# Mutational analysis of a minibinder against XPR_3720

The target was XPR_3720, a UPF0102 family protein from Xanthomonas arboricola pv. pruni. The site lay mainly along one helix, with an adjoining stretch of strand and loop.

Target sequence: MPAARQQRGAAVEAAARALLEQAGLRLVVGNANYRGGELDLVMRDGQALVFVEVRYRRDNRFGGGAASVDARKRRKLVLAAQLFLAHHPALATLPCRFDVVEASGEPPVLNWIRDAFRADDC

Starting minibinder, 81 residues: PPDFPPDRPLTADEAEELIAAEARAGKSPDEIIAVIAEKIRERGSSIEQVYEYGKALVNHSDAFDPRVVARELMEAYRETQ

The predicted pose of the binder on its target:
């Protein structure tokens, strides 16, 4: 994988985190121990736990249908969220949701899609 | 079934190989999950390895329910803590 592409992914994730923090969300997990790549950000929005998928899109036409995360990706996100909750039982009683932050262009323009898909109560 | 060096956790690649072999032997998804969970009990694992085993199961086929996988693997993991 080219180094520039990896640095863009990290920069987009940092920008997504900043956007969410500016909106009042707080980071729950931001350590390297979750370098499985499946949970990009775990945030807290008041009483809700928010699992955030961050993705970069080259195709700006995409905006209208952006809520769909494909079924294979959704299954992996549900797995990762369920493992996270099982590993952190103090958080397991919180209502939870999945959000998507899409980035496009250079410099990236961010589009935050709240409650992008349902996973039947995480 | 594949024969892996004992006395250490399975690697992600070994878990993938084991899942494929058990599926070829005709085991159901629930039986294969139980096989992986037993390897966790027998050999231990890190939490990162539990994530990798879970991904290997879910990626193998749509028949593996992520919620069942997470529950069973984490239960085995906790038993070793």
């Amino acid at each position: 994988m080219p180094a520039a592409r990896q640095q863009r992914g990290a920069a987009v994730e940092a920008a997504a985190r900043a956007l969410l923090e500016q909106a009042g969300l707080r980071l729950v997990v931001g350590n390297a121990n979750y370098r499985g790549g499946e949970l990009d950000l775990v945030m807290r929005d008041g009483q809700a736990l928010v699992f955030v998928e961050v993705r970069y899109r080259r195709d700006n036409r995409f905006g209208g249908g952006a809520a769909s995360v494909d079924a294979r990706k959704r299954r992996k996100l549900v797995l990762a969220a369920q493992l996270f909750l099982a590993h952190h039982p103090a958080l397991a009683t919180l209502p939870c949701r999945f959000d998507v932050v899409e980035a496009s262009g250079e410099p990236p323009v961010l589009n935050w899609i709240r409650d992008a898909f349902r996973a039947d109560d995480c | 079934p594949p024969d892996f060096p004992p006395d250490r956790p399975l690697t992600a690649d070994e878990a993938e190989e084991l899942i494929a072999a058990e599926a070829r032997a005709g085991k159901s998804p629930d039986e294969i999950i139980a096989v992986i969970a037993e390897k966790i009990r027998e050999r231990g694992s890190s939490i990162e390895q539990v994530y990798e085993y879970g991904k290997a199961l879910v990626n193998h086929s749509d028949a593996f329910d992520p919620r069942v996988v997470a529950r069973e693997l984490m239960e085995a993991y906790r038993e070793t803590q």

Initially, helices 3 and 4 of the binder covered a largely nonpolar target surface around L79, A80 and L83, while the loop between them met target R75. All structures, and all judgements of whether binding rose, fell or held, were computed rather than measured. Each step mutated the reference, meaning the best design so far, and mutations were carried forward only when they improved on it.

## E48Q + F64E

Binder E48, in helix 3, had no stable target contact, while F64, in the loop, hydrogen-bonded through its backbone to target R75. The variant was expected to be a comparable binder to the reference. Q48 only grazed target G36, and E64 kept the hydrogen bond, which required no particular side chain.

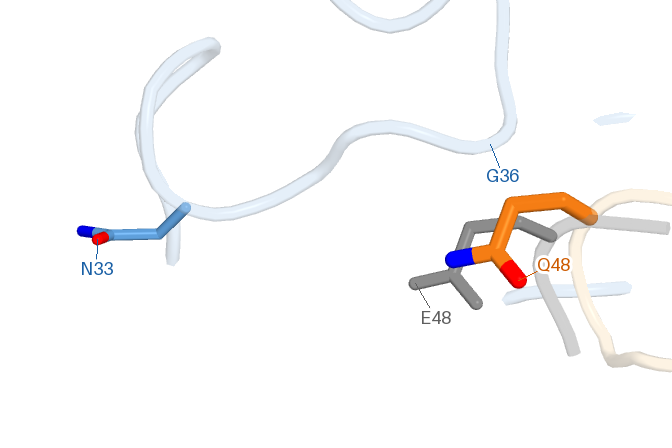
Binder mutation E48Q near target N33 and G36, with the old side chain in gray, the new one in orange and target residues in blue. Dashes in these pictures mark polar contacts in a single prediction; the description keeps to bonds found in a majority of the models.

## E52Q + P66E

Binder E52, in helix 3, lacked a lasting contact, whereas P66, in helix 4, rested against target R75, V78 and L79. Predicted binding was essentially unchanged. Q52 remained free, and E66 kept the proline's partners while forming a salt bridge with target R75. The loss of binder D62's backbone bond to that arginine may have offset the gain.

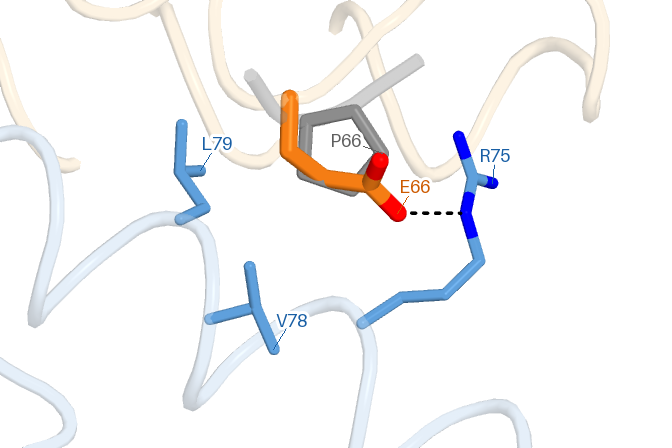
P66E beside target R75, V78 and L79.

## P66Q + M74N

This step replaced binder P66 together with M74, which lay against target L83, A86 and H87 from helix 4. The result was expected to be a far weaker binder, and it could not be placed reliably on the target. Since position 66 had accepted glutamate, the likelier cause was putting a short, polar asparagine on a largely nonpolar patch, although M74N was not tested alone.

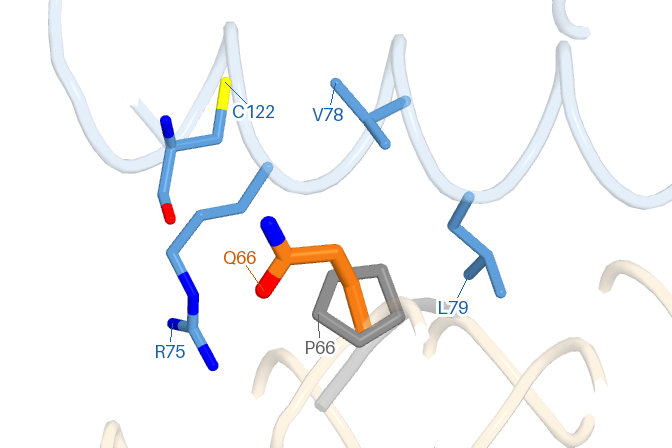
P66Q with target R75, V78, L79 and C122.

## Y51L + A70L

In helix 3, binder Y51 contacted target Y34, A80 and L83 and hydrogen-bonded to the F84 backbone; in helix 4, A70 faced target Q82 and L83. A much weaker binder was predicted. No dependable model of the complex emerged. Leucine may have crowded the space occupied by alanine, but this could not be separated from the loss of the tyrosine.

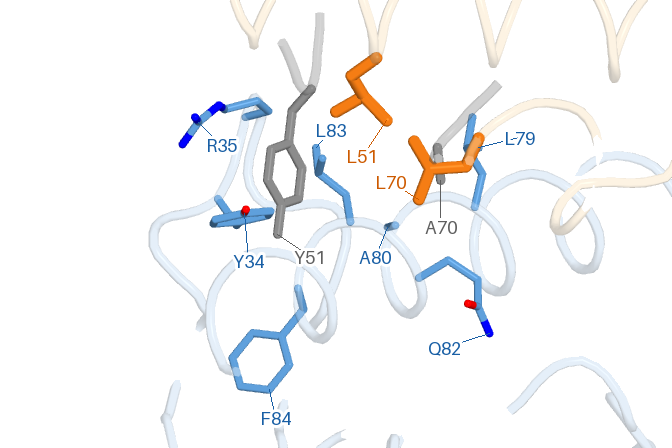
Y51L and A70L among target Y34, A80, Q82, L83 and F84.

## K55M + E75R

Binder K55, in helix 3, touched target E38, while binder E75, in helix 4, had no regular partner. This variant was expected to be a stronger binder and became the reference, carrying both mutations forward. M55 retained target E38 and also reached K76, L79 and A80, whereas the new arginine stayed unengaged. The gain therefore probably came from a nonpolar side chain settling against the target helix, though neither mutation was isolated.

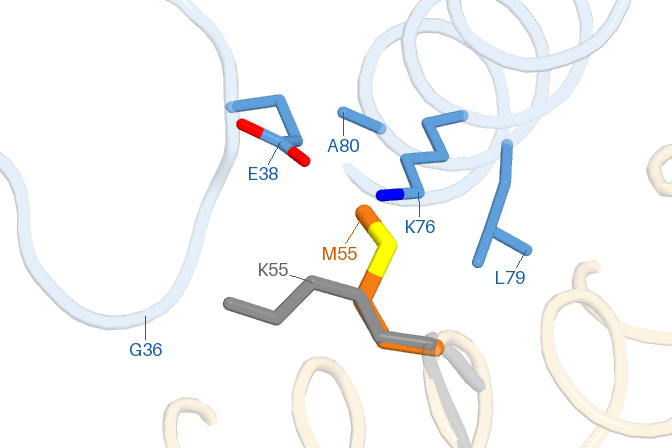
K55M with target E38, K76, L79 and A80.

## E52R + R78K

Binder E52 made no persistent contact, and R78, in helix 4, hydrogen-bonded to the backbone of target A86. Expected binding stayed level with the new reference. R52 found no partner, and K78 preserved the bond, suggesting that either basic side chain could serve as donor.

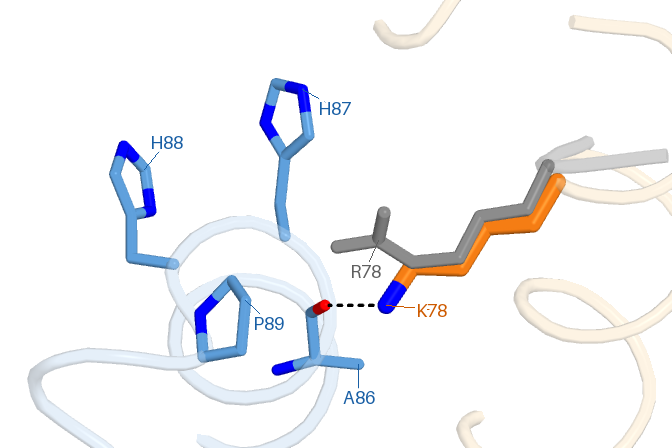
R78K near target A86, H87, H88 and P89.

## P66Y + R67I

Binder P66 sat against target R75, V78 and L79, while its neighbour R67 touched target Q82 and D121, bonding to the latter's backbone. The double mutant was expected to be a far weaker binder. Y66 missed target L79, and I67 touched only D121. Binder V58 and S61 also lost backbone bonds to target R75, and binder Y51 its bond to target F84, as though the bulky ring had shifted the interface.

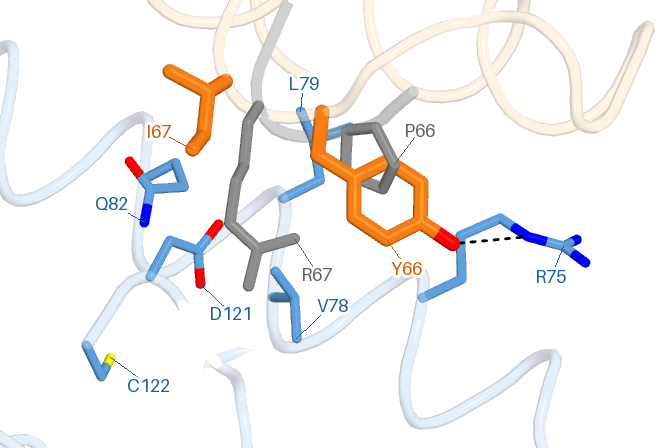
P66Y and R67I with target R75, V78, L79, Q82 and D121.

## I47F + R67I

Here R67I was paired with a mutation of binder I47, which met target H87 from helix 3. Little change in binding was predicted. F47 extended to target Y34 and L83, while I67 only brushed V78, Q82 and D121. Binder Y51 switched its hydrogen bond from target F84 to E38. Unless F47 compensated, R67 was dispensable, pointing to P66Y as the preceding step's problem.

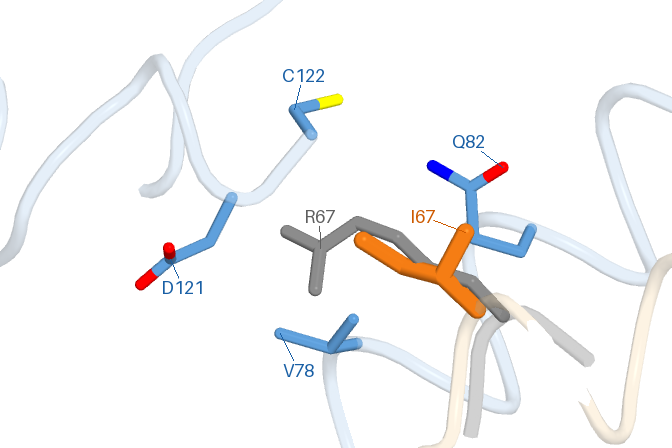
R67I beside target V78, Q82 and D121.

## G54D + F64Y

Binder G54, in helix 3, lay just within reach of target L79, and F64 made its backbone bond to target R75. Their replacement gave what was expected to be a much weaker binder, with no trustworthy binding arrangement. Aspartate plausibly forced bulk and charge against nonpolar L79, although a contribution from F64Y could not be excluded.

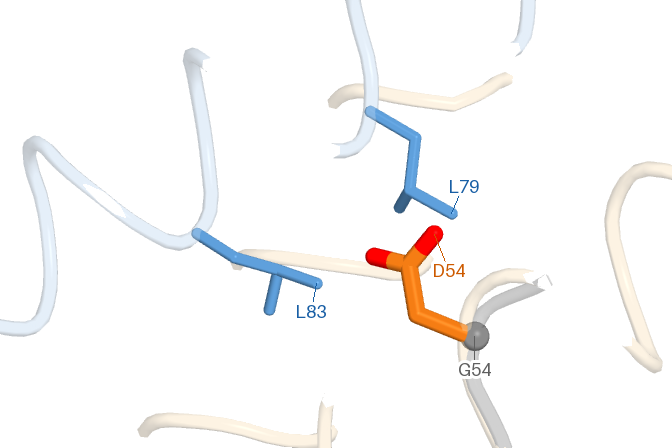
G54D near target L79 and L83, with the variant laid onto the earlier design's pose.

## Y51F + D62Q

Binder Y51 touched target Y34, G36, A80 and L83 and bonded to F84, while D62, in the binder's loop, held target R75 by a salt bridge and a backbone bond. A binder of similar strength was expected. F51 kept most of the packing without the hydrogen bond, and Q62 kept only the backbone bond. Neither the hydroxyl nor the salt bridge appeared essential.

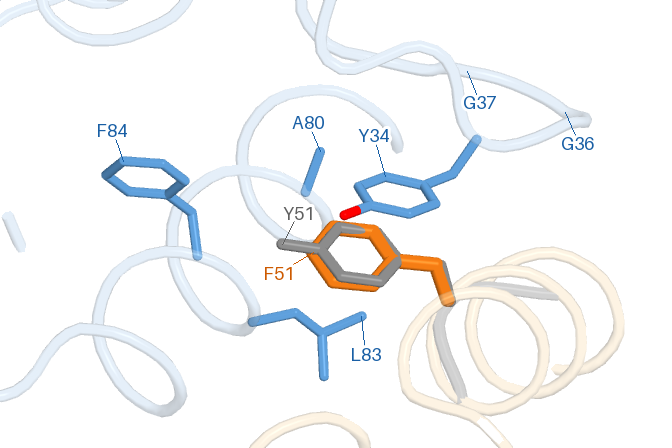
Y51F among target Y34, A80, L83 and F84.

## Y51H + R78K

The same binder tyrosine was mutated alongside R78, the donor to target A86. Predicted affinity held steady. H51 lay against target Y34, G36 and L83 and hydrogen-bonded to Y34 and the G36 backbone, perhaps making up for lost contacts with A80 and F84. Binder K78 again kept its bond.

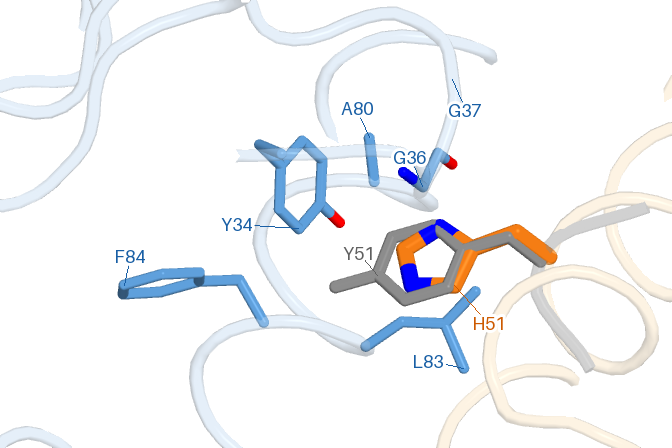
Y51H with target Y34, G36 and L83.

## E48D + N59Q

Both binder residues sat at the interface rim in helix 3, E48 grazing target R35 and N59 grazing target R72 and K76. The variant was expected to be neither a stronger nor a weaker binder. D48 remained marginal, and Q59 settled against target K76, a contact possibly too exposed to matter.

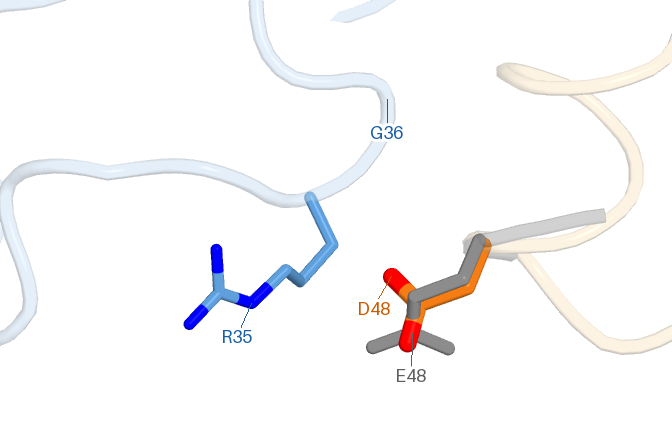
E48D near target R35 and G36.

## D62E + P66Y

Binder D62 and P66 both engaged target R75, with the proline also covering V78 and L79. The prediction was for a weaker binder. E62 scarcely reached target R75, and Y66 again missed L79. Binder Y51 and S61 lost hydrogen bonds and M55 left target A80, although binder R67 gained a salt bridge with target D121. A second decline with Y66 suggested that the ring fitted poorly.

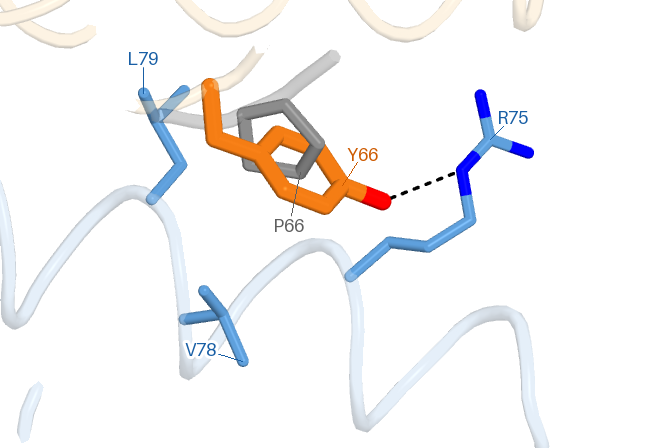
P66Y beside target R75, V78 and L79.

## E48Q + N59D

This step returned to binder E48 and N59, with their glancing contacts to target R35 and to R72 and K76, respectively. It yielded a design expected to bind about as well as the reference. Q48 stayed peripheral, while D59 formed a salt bridge with target K76. Competition from water may have limited that pair's value.

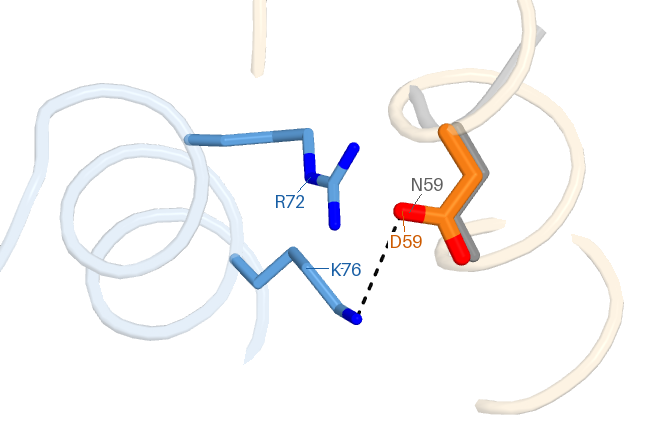
N59D with target R72 and K76.

## E48K + R78N

Binder E48 skimmed target R35, and binder R78 bonded to the backbone of target A86. No appreciable difference in binding was predicted. K48 leaned on target Y34, while N78 lost steady contact, suggesting that the bond to A86 contributed little.

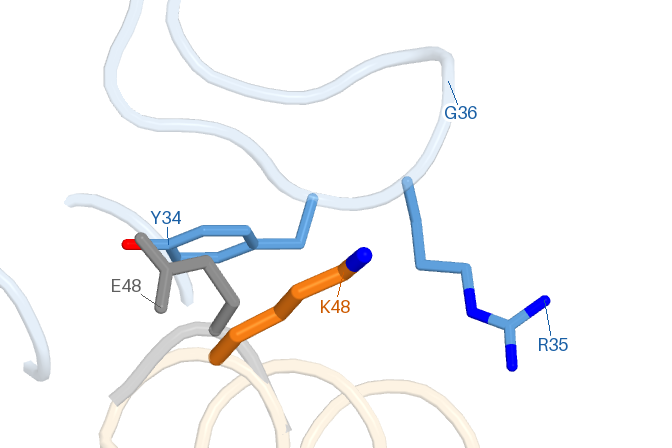
E48K near target Y34, R35 and G36.

## V50L + Y51E

In helix 3, binder V50 lightly touched target L83, beside Y51, which spanned the gap from target Y34 to L83. The mutant was expected to be an equivalent binder. L50 remained marginal, while E51 contacted target G37 and L83 and bonded to the E38 backbone. Binder M55 lost target A80, and binder R67 gained target V78. Position 51 could apparently trade aromatic packing for a different polar contact.

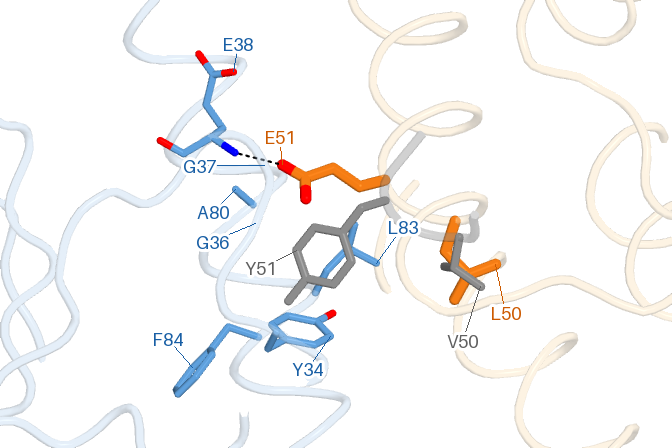
Y51E and V50L among target Y34, G37, E38 and L83.

## M55F + P66L

Binder M55 lay against target E38, K76, L79 and A80, and binder P66 against target R75, V78 and L79. Together, the mutations were expected to give a stronger binder, and both entered the reference. F55 gave up target E38 but bridged from K76, L79 and A80 to Y34, G36 and G37. Binder E52 now met target Y34, and in helix 1, A12 touched target R35 while D13 formed a salt bridge with it.

By contrast, L66 touched only target R75 and V78, and binder V58 and D62 lost backbone bonds to that arginine. The broad phenyl ring was thus the likelier source of the gain, though it was not tested alone.

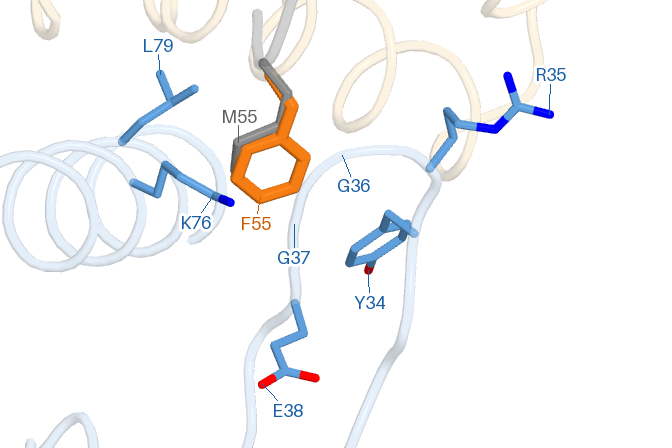
M55F among target Y34, G36, G37, K76 and L79.

## D13I + R67N

Binder D13 and R67 now formed salt bridges with target R35 and D121, respectively. The variant was expected to match the new reference. I13 rested against target R35, and N67 only brushed target Q82, implying that neither bridge was critical.

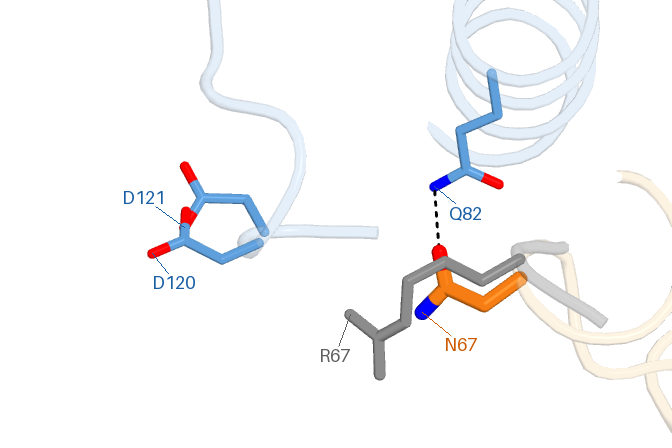
R67N near target Q82, D120 and D121.

## L66A + A70V

Binder L66 contacted target R75 and V78, and binder A70 contacted target Q82 and L83. Predicted binding was largely preserved. A66 touched target L79 instead, and V70 kept both partners, while binder R78 lost a bond to target H87. Leucine therefore seemed unnecessary at position 66, consistent with F55 having supplied the earlier gain.

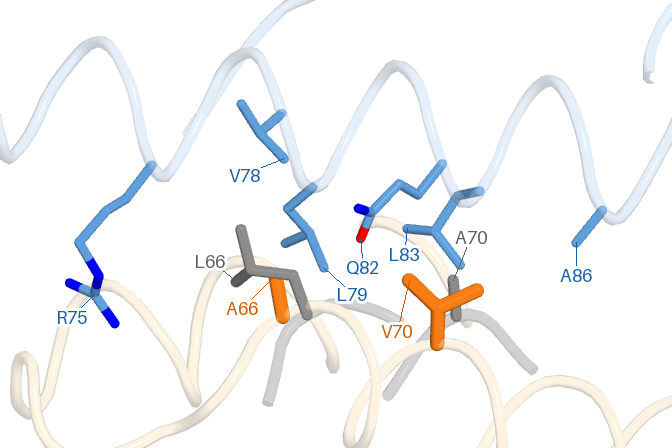
A70V and L66A with target R75, V78, L79, Q82 and L83.

## K55F + P66L + E75R

The best design overall arose from K55M + E75R followed by M55F + P66L. It was expected to be a far stronger binder than the starting design, and its interface was modelled with confidence.

Final sequence: PPDFPPDRPLTADEAEELIAAEARAGKSPDEIIAVIAEKIRERGSSIEQVYEYGFALVNHSDAFDLRVVARELMRAYRETQ

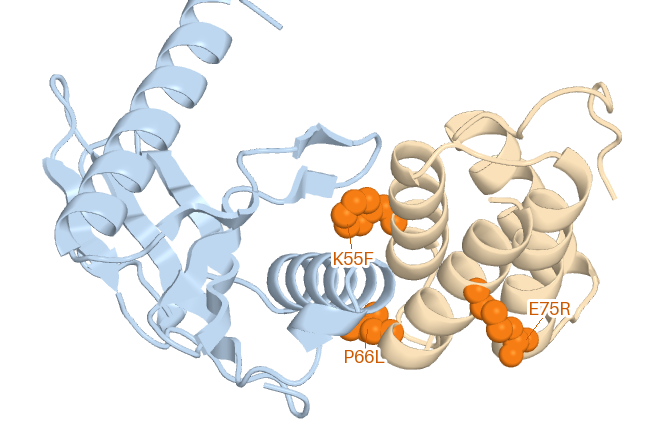
The final complex, with the target in pale blue, the binder in pale orange and side chains that differ from the start as orange spheres.

The predictions favoured a nonpolar core over target L79, A80 and L83, extended toward Y34. Although paired mutations left individual effects uncertain, binder position 55 appeared to benefit most from a large hydrophobic side chain, with phenylalanine the best tried. The favoured designs also kept glycine at 54, methionine at 74 and a small residue at 70, where valine could replace alanine. Position 51 accepted tyrosine, phenylalanine, histidine or glutamate, all touching target L83, and position 66 accepted proline, glutamate, leucine or alanine.

Adding or removing salt bridges at the rim made little predicted difference. The predictions argued against tyrosine at binder position 66 and, less certainly, against aspartate at 54, asparagine at 74 and leucine at both 51 and 70.